Editing an antibody Fv against a Paenibacillus CBM6 domain-containing protein

The starting design is an antibody Fv that lies across the strands and adjoining loops of its target, a CBM6 domain-containing protein from Paenibacillus.

Starting design: VH: QVQLQQSGAELVKPGASVKLSCKASGYTFTSFWMYWVKQRPGQGLEWIGEIYPGYGYTNFNEKFKSKATLTVDKSSSTAYMQLSSLTSEDSAVYYCTRHPQLEYWGQGTLVTVSA VL: DIQMTQSPASLSVSVGETVTITCRASENINNFLAWYQQKQGKSPQLLVYAASKLADGVPSRFSGSGSGTQYSLKINSLQSEDFGSYYCQHWYIVMVTFGGGTKLEIK

Target, possibly a single domain of the protein: MAFSASVISLEGGGTIELYLDDPAGLFIGSLPVPAANGPEQQLELRTEISGAVGIHDLYLVFKGNTGSELFKLDSWRFIEK

This is the structural model for those sequences.
Amino acid sequence: MAFSASVISLEGGGTIELYLDDPAGLFIGSLPVPAANGPEQQLELRTEISGAVGIHDLYLVFKGNTGSELFKLDSWRFIEK
Amino acid sequence: QVQLQQSGAELVKPGASVKLSCKASGYTFTSFWMYWVKQRPGQGLEWIGEIYPGYGYTNFNEKFKSKATLTVDKSSSTAYMQLSSLTSEDSAVYYCTRHPQLEYWGQGTLVTVSA
Amino acid sequence: DIQMTQSPASLSVSVGETVTITCRASENINNFLAWYQQKQGKSPQLLVYAASKLADGVPSRFSGSGSGTQYSLKINSLQSEDFGSYYCQHWYIVMVTFGGGTKLEIK
Repeated sequence: MAFSASVISLEGGGTIELYLDDPAGLFIGSLPVPAANGPEQQLELRTEISGAVGIHDLYLVFKGNTGSELFKLDSWRFIEK
Repeated sequence: QVQLQQSGAELVKPGASVKLSCKASGYTFTSFWMYWVKQRPGQGLEWIGEIYPGYGYTNFNEKFKSKATLTVDKSSSTAYMQLSSLTSEDSAVYYCTRHPQLEYWGQGTLVTVSA
Repeated sequence: DIQMTQSPASLSVSVGETVTITCRASENINNFLAWYQQKQGKSPQLLVYAASKLADGVPSRFSGSGSGTQYSLKINSLQSEDFGSYYCQHWYIVMVTFGGGTKLEIK
């Protein structure tokens, strides 16, 4: 299974971490988001995830370089394999 | 399975620099933030900072911004921390540990700064 | 920065007693909180994540609770192997802070 997101890259970049049921709950994967090299870019990014079975709440936790705008999340989806 | 193997103890003089290593195995090194943590003898844990090996992103505790430099070598799955301008206050055990949940810790590297 | 106040700093208790250790954050940390045990001369070991979820292999006599700015670790029916130091840790947003620690000693 994979997680896909459409993001707008910014100066900072970072990661989107995925957790089930609580904001720091069961970790199922991380999506790296590159920093923009110049103007903002819309990117389609994808990472593999594991451990999601059944119905859960999903929490997206953003980590990145401090002191910069990280990125903007436009949309996301799971992709079955 | 997941292991973080740290470099051996260091005995160094004030004013010098030291570079500590943390070799990761058993997981995809480039996909997890790595934390570095300081513990002085008989004292608590202090977060120094973090690095994301995939892109080299770093964040620091403000207290350590001018003290510590974090780097990685992706080809050897090894994280490094350089401590500069050493003083007796830098004498401590230094740990690497993998985010999230800090389930996996290195065994620690003792640094002793002695005149 | 979010400050963590951990109490008590030390505690002397007997095997079989129940112990509660607390951490207070200076602002809401939304359950981005973990608890660690450290035996002398060893690396810390994860006990609880997400404020209340037990890490794999941790005995059920350990429990975490709380929300917002106040969190607790409870050890029911203390065993001899439970003595050591305990630390809370938050990682809300990009900040990471450990509590000052609690040294748990045998009475």

All structures and changes in binding described here are computed predictions, not laboratory observations. Binder residues are marked HC (heavy chain) or LC (light chain), and unmarked residues belong to the target. Numbering is sequential along each chain and follows no antibody scheme.

At the center of the site, HC E50 forms a salt bridge with K63, while HC W33 and HC H99 hydrogen-bond to T15 and E17, respectively. HC P100 rests on Y19 and F27. Tyrosines of CDR-H2 cover the stretch from P32 to A35, and the light chain meets the loop from D22 to G25. This design is the first running best.

Step 1. HC P100F puts phenylalanine in CDR-H3, where proline lies against Y19 and F27. The edit is predicted to weaken binding greatly and is dropped. No reliable pose emerges, but the larger ring may not fit, and the loop may need proline's stiffness.

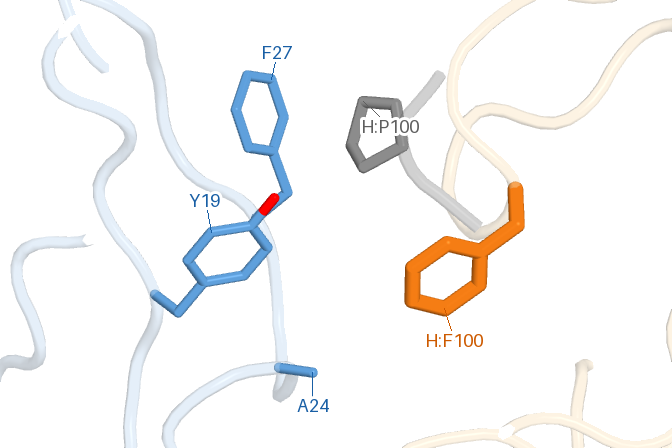
HC P100F is overlaid on the earlier pose, with the old side chain gray, the new one orange, and target Y19, A24 and F27 blue. In every panel, a dashed line is a polar contact in that particular model; only those that persist from model to model count as bonds in the text.

Step 2. HC Y57M, HC H99W and LC W91M come together. The tyrosine touches G13, G14 and N65 and hydrogen-bonds to the backbone of V33 and A35, the histidine meets E17 and K63, and the tryptophan covers Y19, A24 and V61. By the model, the variant is far less likely to bind, and it is set aside. It cannot be placed with confidence, and no single edit can be blamed.

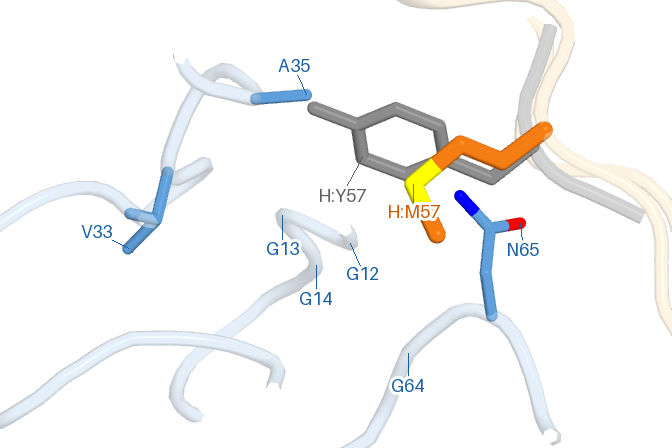
HC Y57M is laid onto the earlier pose near G13, G14, V33, A35 and N65.

Step 3. HC W33Y changes the residue touching T15, K63 and G64, HC Y57I replaces the ring over G13 and G14, and LC M95L alters a CDR-L3 residue with no lasting contact. The combination is inferior by the score and is not kept. HC Y33 retains only K63, while HC I57 reaches G14, G64 and N65. Both positions lose their hydrogen bonds, which plausibly contributes.

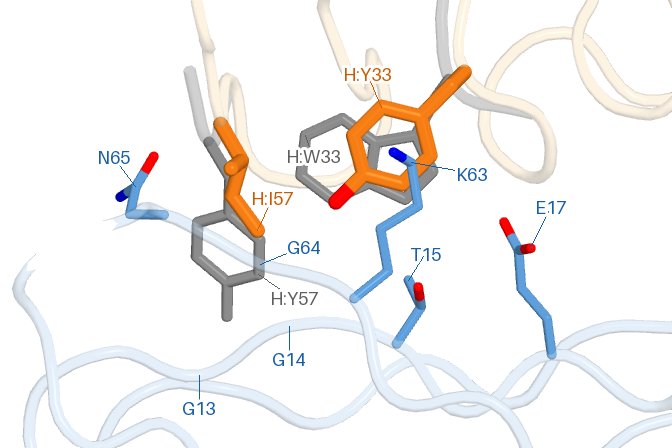
HC Y57I and HC W33Y appear with G14, T15, K63, G64 and N65.

Step 4. The edits are HC E50K, at the partner of K63; HC N59H, at a residue hydrogen-bonded to the backbone of G64 and T66; and HC Q101D, at one hydrogen-bonded to the backbone of G25. They are expected to reduce affinity sharply and are discarded. The pose is unresolved. Repulsion between the new lysine and K63 is a reasonable suspect, though it is not tested alone.

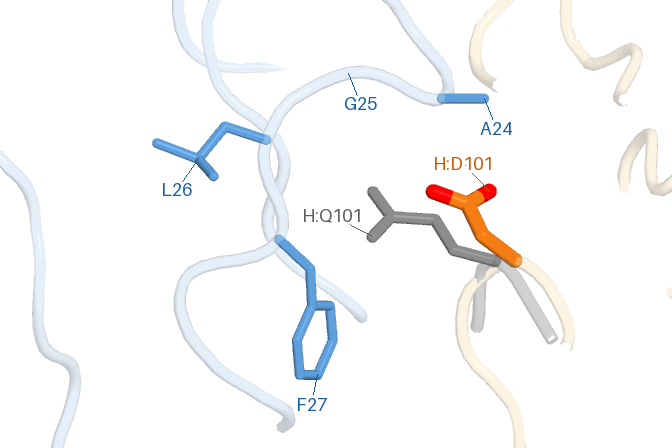
HC Q101D is superimposed on the earlier pose beside A24, G25, L26 and F27.

Step 5. HC Y55F removes the hydroxyl from a CDR-H2 ring resting on P32 and P34. Predicted binding is essentially unchanged, so tyrosine stays. Phenylalanine touches both prolines too, suggesting that the ring does the work here.

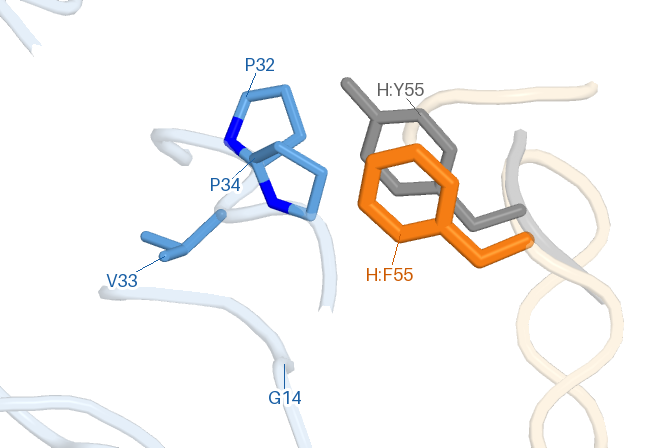
HC Y55F is shown with G14, P32, V33 and P34.

Step 6. HC Y35T shortens a CDR-H1 residue that only grazes K63. The model makes this variant less likely to bind, and the running best stands. Threonine has no stable target contact, LC F32 loses V61, and the backbone of LC I93 gains a hydrogen bond to K63. The tyrosine may matter chiefly as a support for its neighbors.

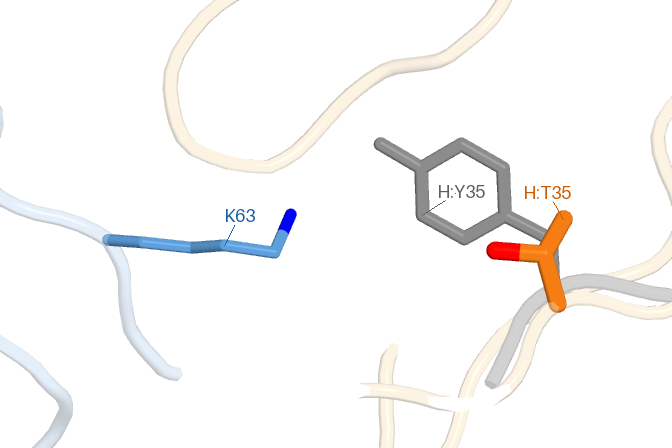
HC Y35T is drawn with K63.

Step 7. HC E50I replaces the acid paired with K63, HC Y52R the ring on T15 and P32, and LC F32Y the ring on P23, A24 and V61. By the score the result is far inferior, and it is rejected. There is no dependable pose to inspect. Isoleucine cannot form the salt bridge, but either companion edit could also be costly.

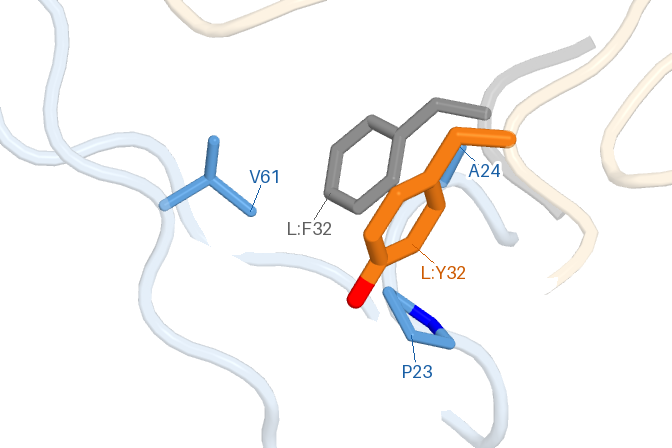
LC F32Y is placed on the earlier pose next to P23, A24 and V61.

Step 8. LC K53N exchanges a CDR-L2 lysine that forms a salt bridge with D22. Expected affinity stays about level, and lysine is retained. Asparagine makes no persistent contact, so this bridge seems to add little, perhaps because water competes for charges at the rim of an interface.

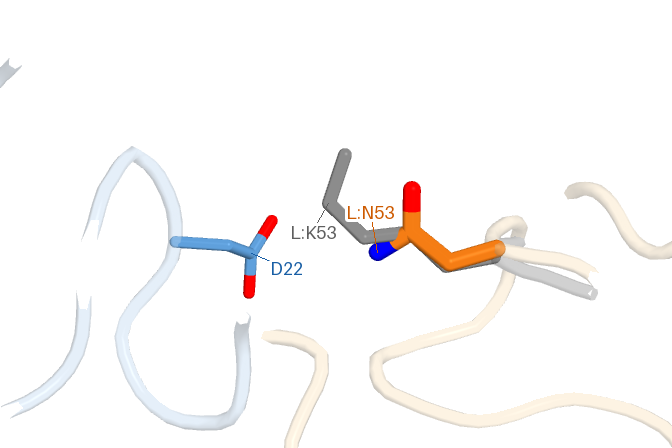
LC K53N appears with D22.

Step 9. HC P100T substitutes a small, polar residue for the proline on Y19 and F27. A large weakening of binding is predicted, and proline remains. The variant has no trustworthy pose. Since threonine fares poorly as well as phenylalanine, bulk alone is unlikely to be the explanation.

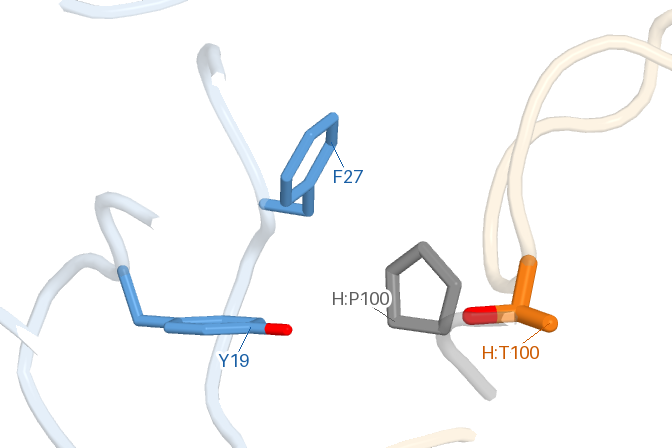
HC P100T is shown beside Y19 and F27.

Step 10. HC T58L alters a CDR-H2 residue whose backbone hydrogen-bonds to N65. By the model, binding is about as likely as before, and the edit is not adopted. Leucine keeps that bond, presumably because a main-chain contact depends little on the side chain.

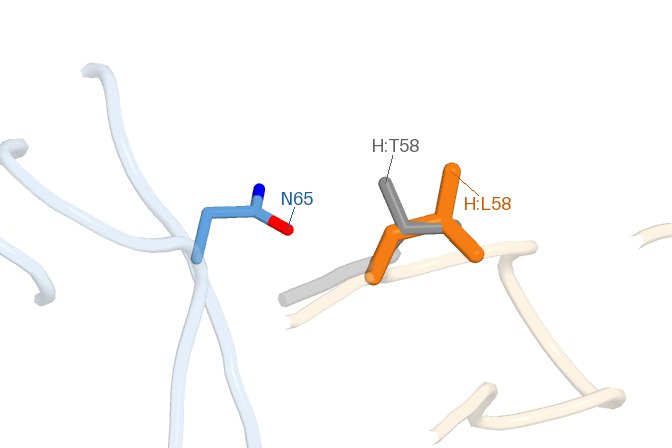
HC T58L is pictured with N65.

Step 11. LC F32I trades the CDR-L1 ring on P23, A24 and V61 for a branched aliphatic group. The edit is expected to enhance affinity, and the variant becomes the running best. Isoleucine keeps P23 and A24 but leaves V61, and LC A50 loses A24. Meanwhile LC W91 reaches K63, LC V94 reaches G64, and the backbone of LC I93 hydrogen-bonds to K63. The smaller side chain may let CDR-L3 settle closer. That hydrogen bond also appears in step 6, so it is probably not sufficient by itself.

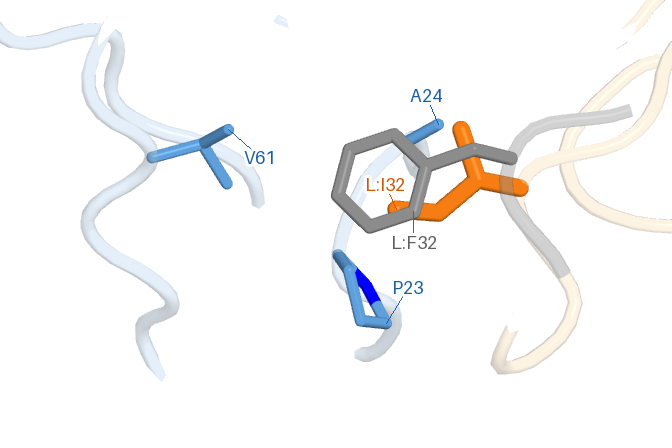
LC F32I is shown with P23, A24 and V61.

Step 12. On the design carrying LC I32, HC P100K replaces the proline against Y19 and F27 with lysine. The variant is far less likely to bind, by the model, and is dropped. Its placement is uncertain. Besides losing proline's shape, it may bring a positive charge too near K63.

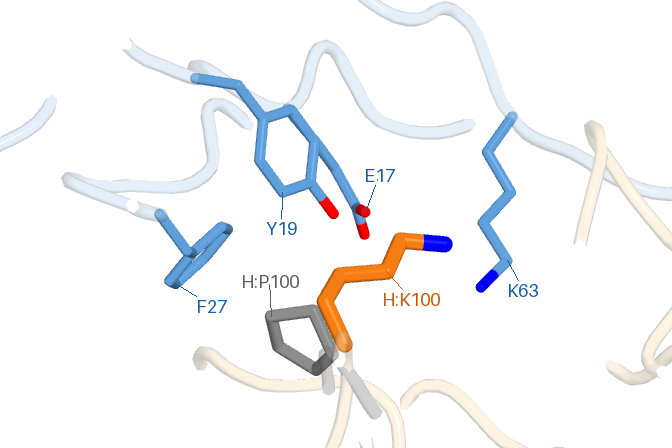
HC P100K appears among E17, Y19, F27 and K63.

Step 13. HC S31L enlarges a CDR-H1 residue that just brushes S30. HC Y52F and HC Y57F remove hydroxyls from the ring on T15 and P32 and from the ring on G13 and G14, which also hydrogen-bonds to the backbone of V33 and A35. Together they are predicted to strengthen binding, and all three enter the running best. HC L31 now meets P32, HC F52 keeps its partners, and HC F57 exchanges its hydrogen bonds for contact with P34, A35 and N65. In addition, HC W33 presses against T15, HC Y55 reaches V33, and LC I93 forms a main-chain hydrogen bond with G64. Broader nonpolar contact probably helps, though the credit cannot be divided among the edits.

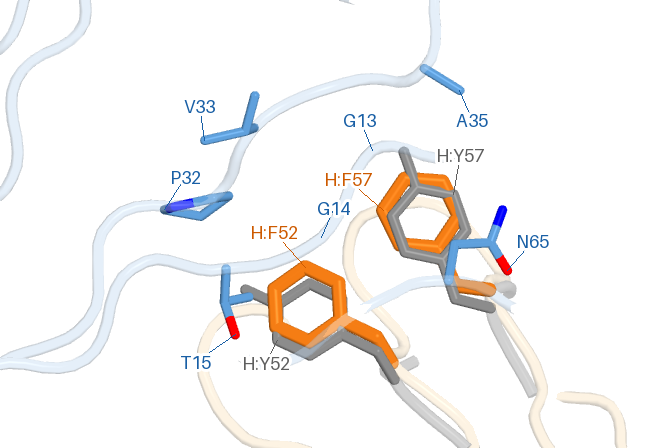
HC Y57F and HC Y52F are drawn with G13, G14, T15, P32, V33, A35 and N65.

Step 14. HC W33Q, HC E50W and HC P100L change the tryptophan on T15, K63 and G64, the acid paired with K63, and the proline on Y19 and F27. This set is markedly inferior by the score and is left behind. No convincing pose is found. Losing the broad ring, the charge or the loop constraint could each contribute.

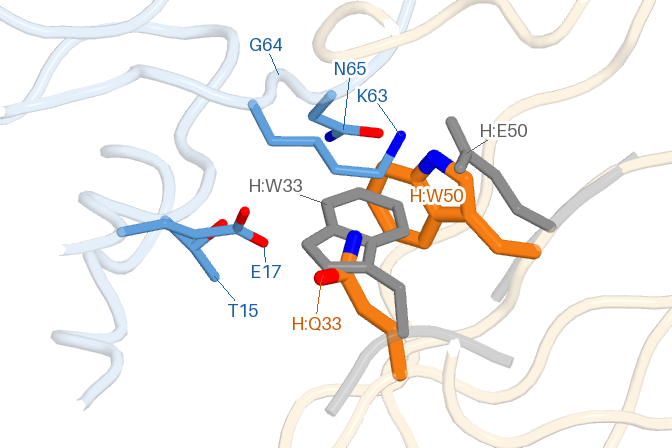
HC W33Q and HC E50W are overlaid on the earlier pose near T15, E17, K63 and G64.

Step 15. HC L31F changes the leucine on P32, HC P100E the proline on Y19 and F27, and LC I93L the residue whose backbone bonds to G64. The edits are expected to reduce affinity greatly, and none is kept. HC F31 touches P32 and T47, and its backbone bonds to S30. HC E100 gains a hydrogen bond to Y19 and a salt bridge with K63, but sits near the like-charged E17. LC L93 merely skims K63, HC F57 loses P34 and A35, and HC H99 no longer lies against E17. Repulsion and disturbed packing may outweigh the new bonds.

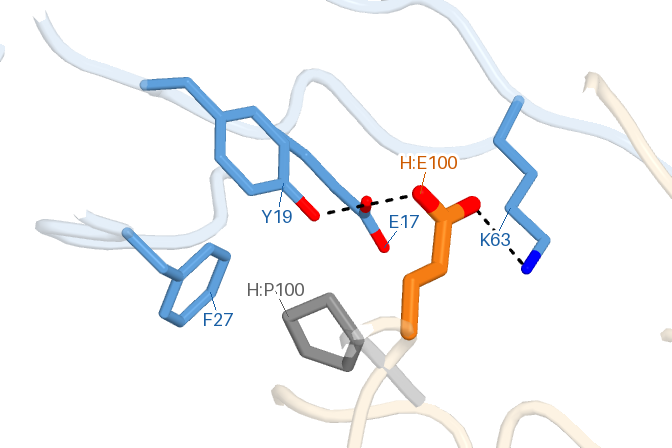
HC P100E is shown with E17, Y19, F27 and K63.

Step 16. HC L31G removes the side chain on P32, HC W33Y shrinks the ring on T15, K63 and G64, and HC F57I replaces the ring spanning G13, G14, P34, A35 and N65. Binding is predicted to weaken substantially, so the running best holds. Glycine scarcely reaches S30, HC Y33 touches T15 and K63 without the hydrogen bond, and HC I57 keeps only N65. CDR-L3 also loses contacts with K63 and G64. As in step 3, the paired edits at HC 33 and HC 57 seem to cover this surface less well.

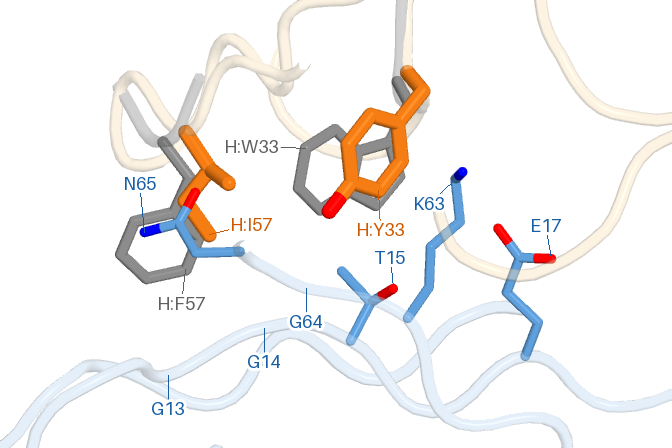
HC F57I and HC W33Y appear with G13, G14, T15, K63, G64 and N65.

The overall best is the design from step 13, carrying LC F32I, HC S31L, HC Y52F and HC Y57F. By the model it is far more likely to bind than the start, although confidence in its interface is only moderate.

Final design: VH: QVQLQQSGAELVKPGASVKLSCKASGYTFTLFWMYWVKQRPGQGLEWIGEIFPGYGFTNFNEKFKSKATLTVDKSSSTAYMQLSSLTSEDSAVYYCTRHPQLEYWGQGTLVTVSA VL: DIQMTQSPASLSVSVGETVTITCRASENINNILAWYQQKQGKSPQLLVYAASKLADGVPSRFSGSGSGTQYSLKINSLQSEDFGSYYCQHWYIVMVTFGGGTKLEIK

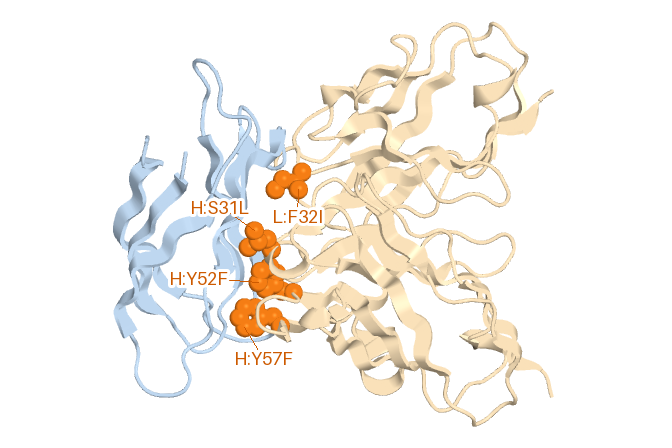
The whole final complex shows the target in pale blue, the binder in pale orange, and side chains that differ from the start as orange spheres.

For this target, the predictions favor a conserved center with well-fitted nonpolar groups around it. The clearest preference is for proline at HC 100, against Y19 and F27, where aromatic, small polar and positive replacements each fare badly on their own. Tyrosine is preferred to threonine at HC 35, despite its slight initial contact. Combined edits suggest keeping an acid at HC 50 for K63, tryptophan at HC 33 for T15, and a flat aromatic ring at HC 57 over G13 and G14, with more tentative support for HC H99 and LC W91.

Around that center, the predictions favor isoleucine over phenylalanine at LC 32, beside P23 and A24. As a group, they favor leucine at HC 31 and phenylalanines at HC 52 and HC 57, along P32 to A35. The hydroxyl at HC 55, the side chain at HC 58 and the charge at LC 53 appear to matter little. The changes to avoid are replacing the CDR-H3 proline, shrinking the central aromatic residues, and placing like charges next to K63 or E17.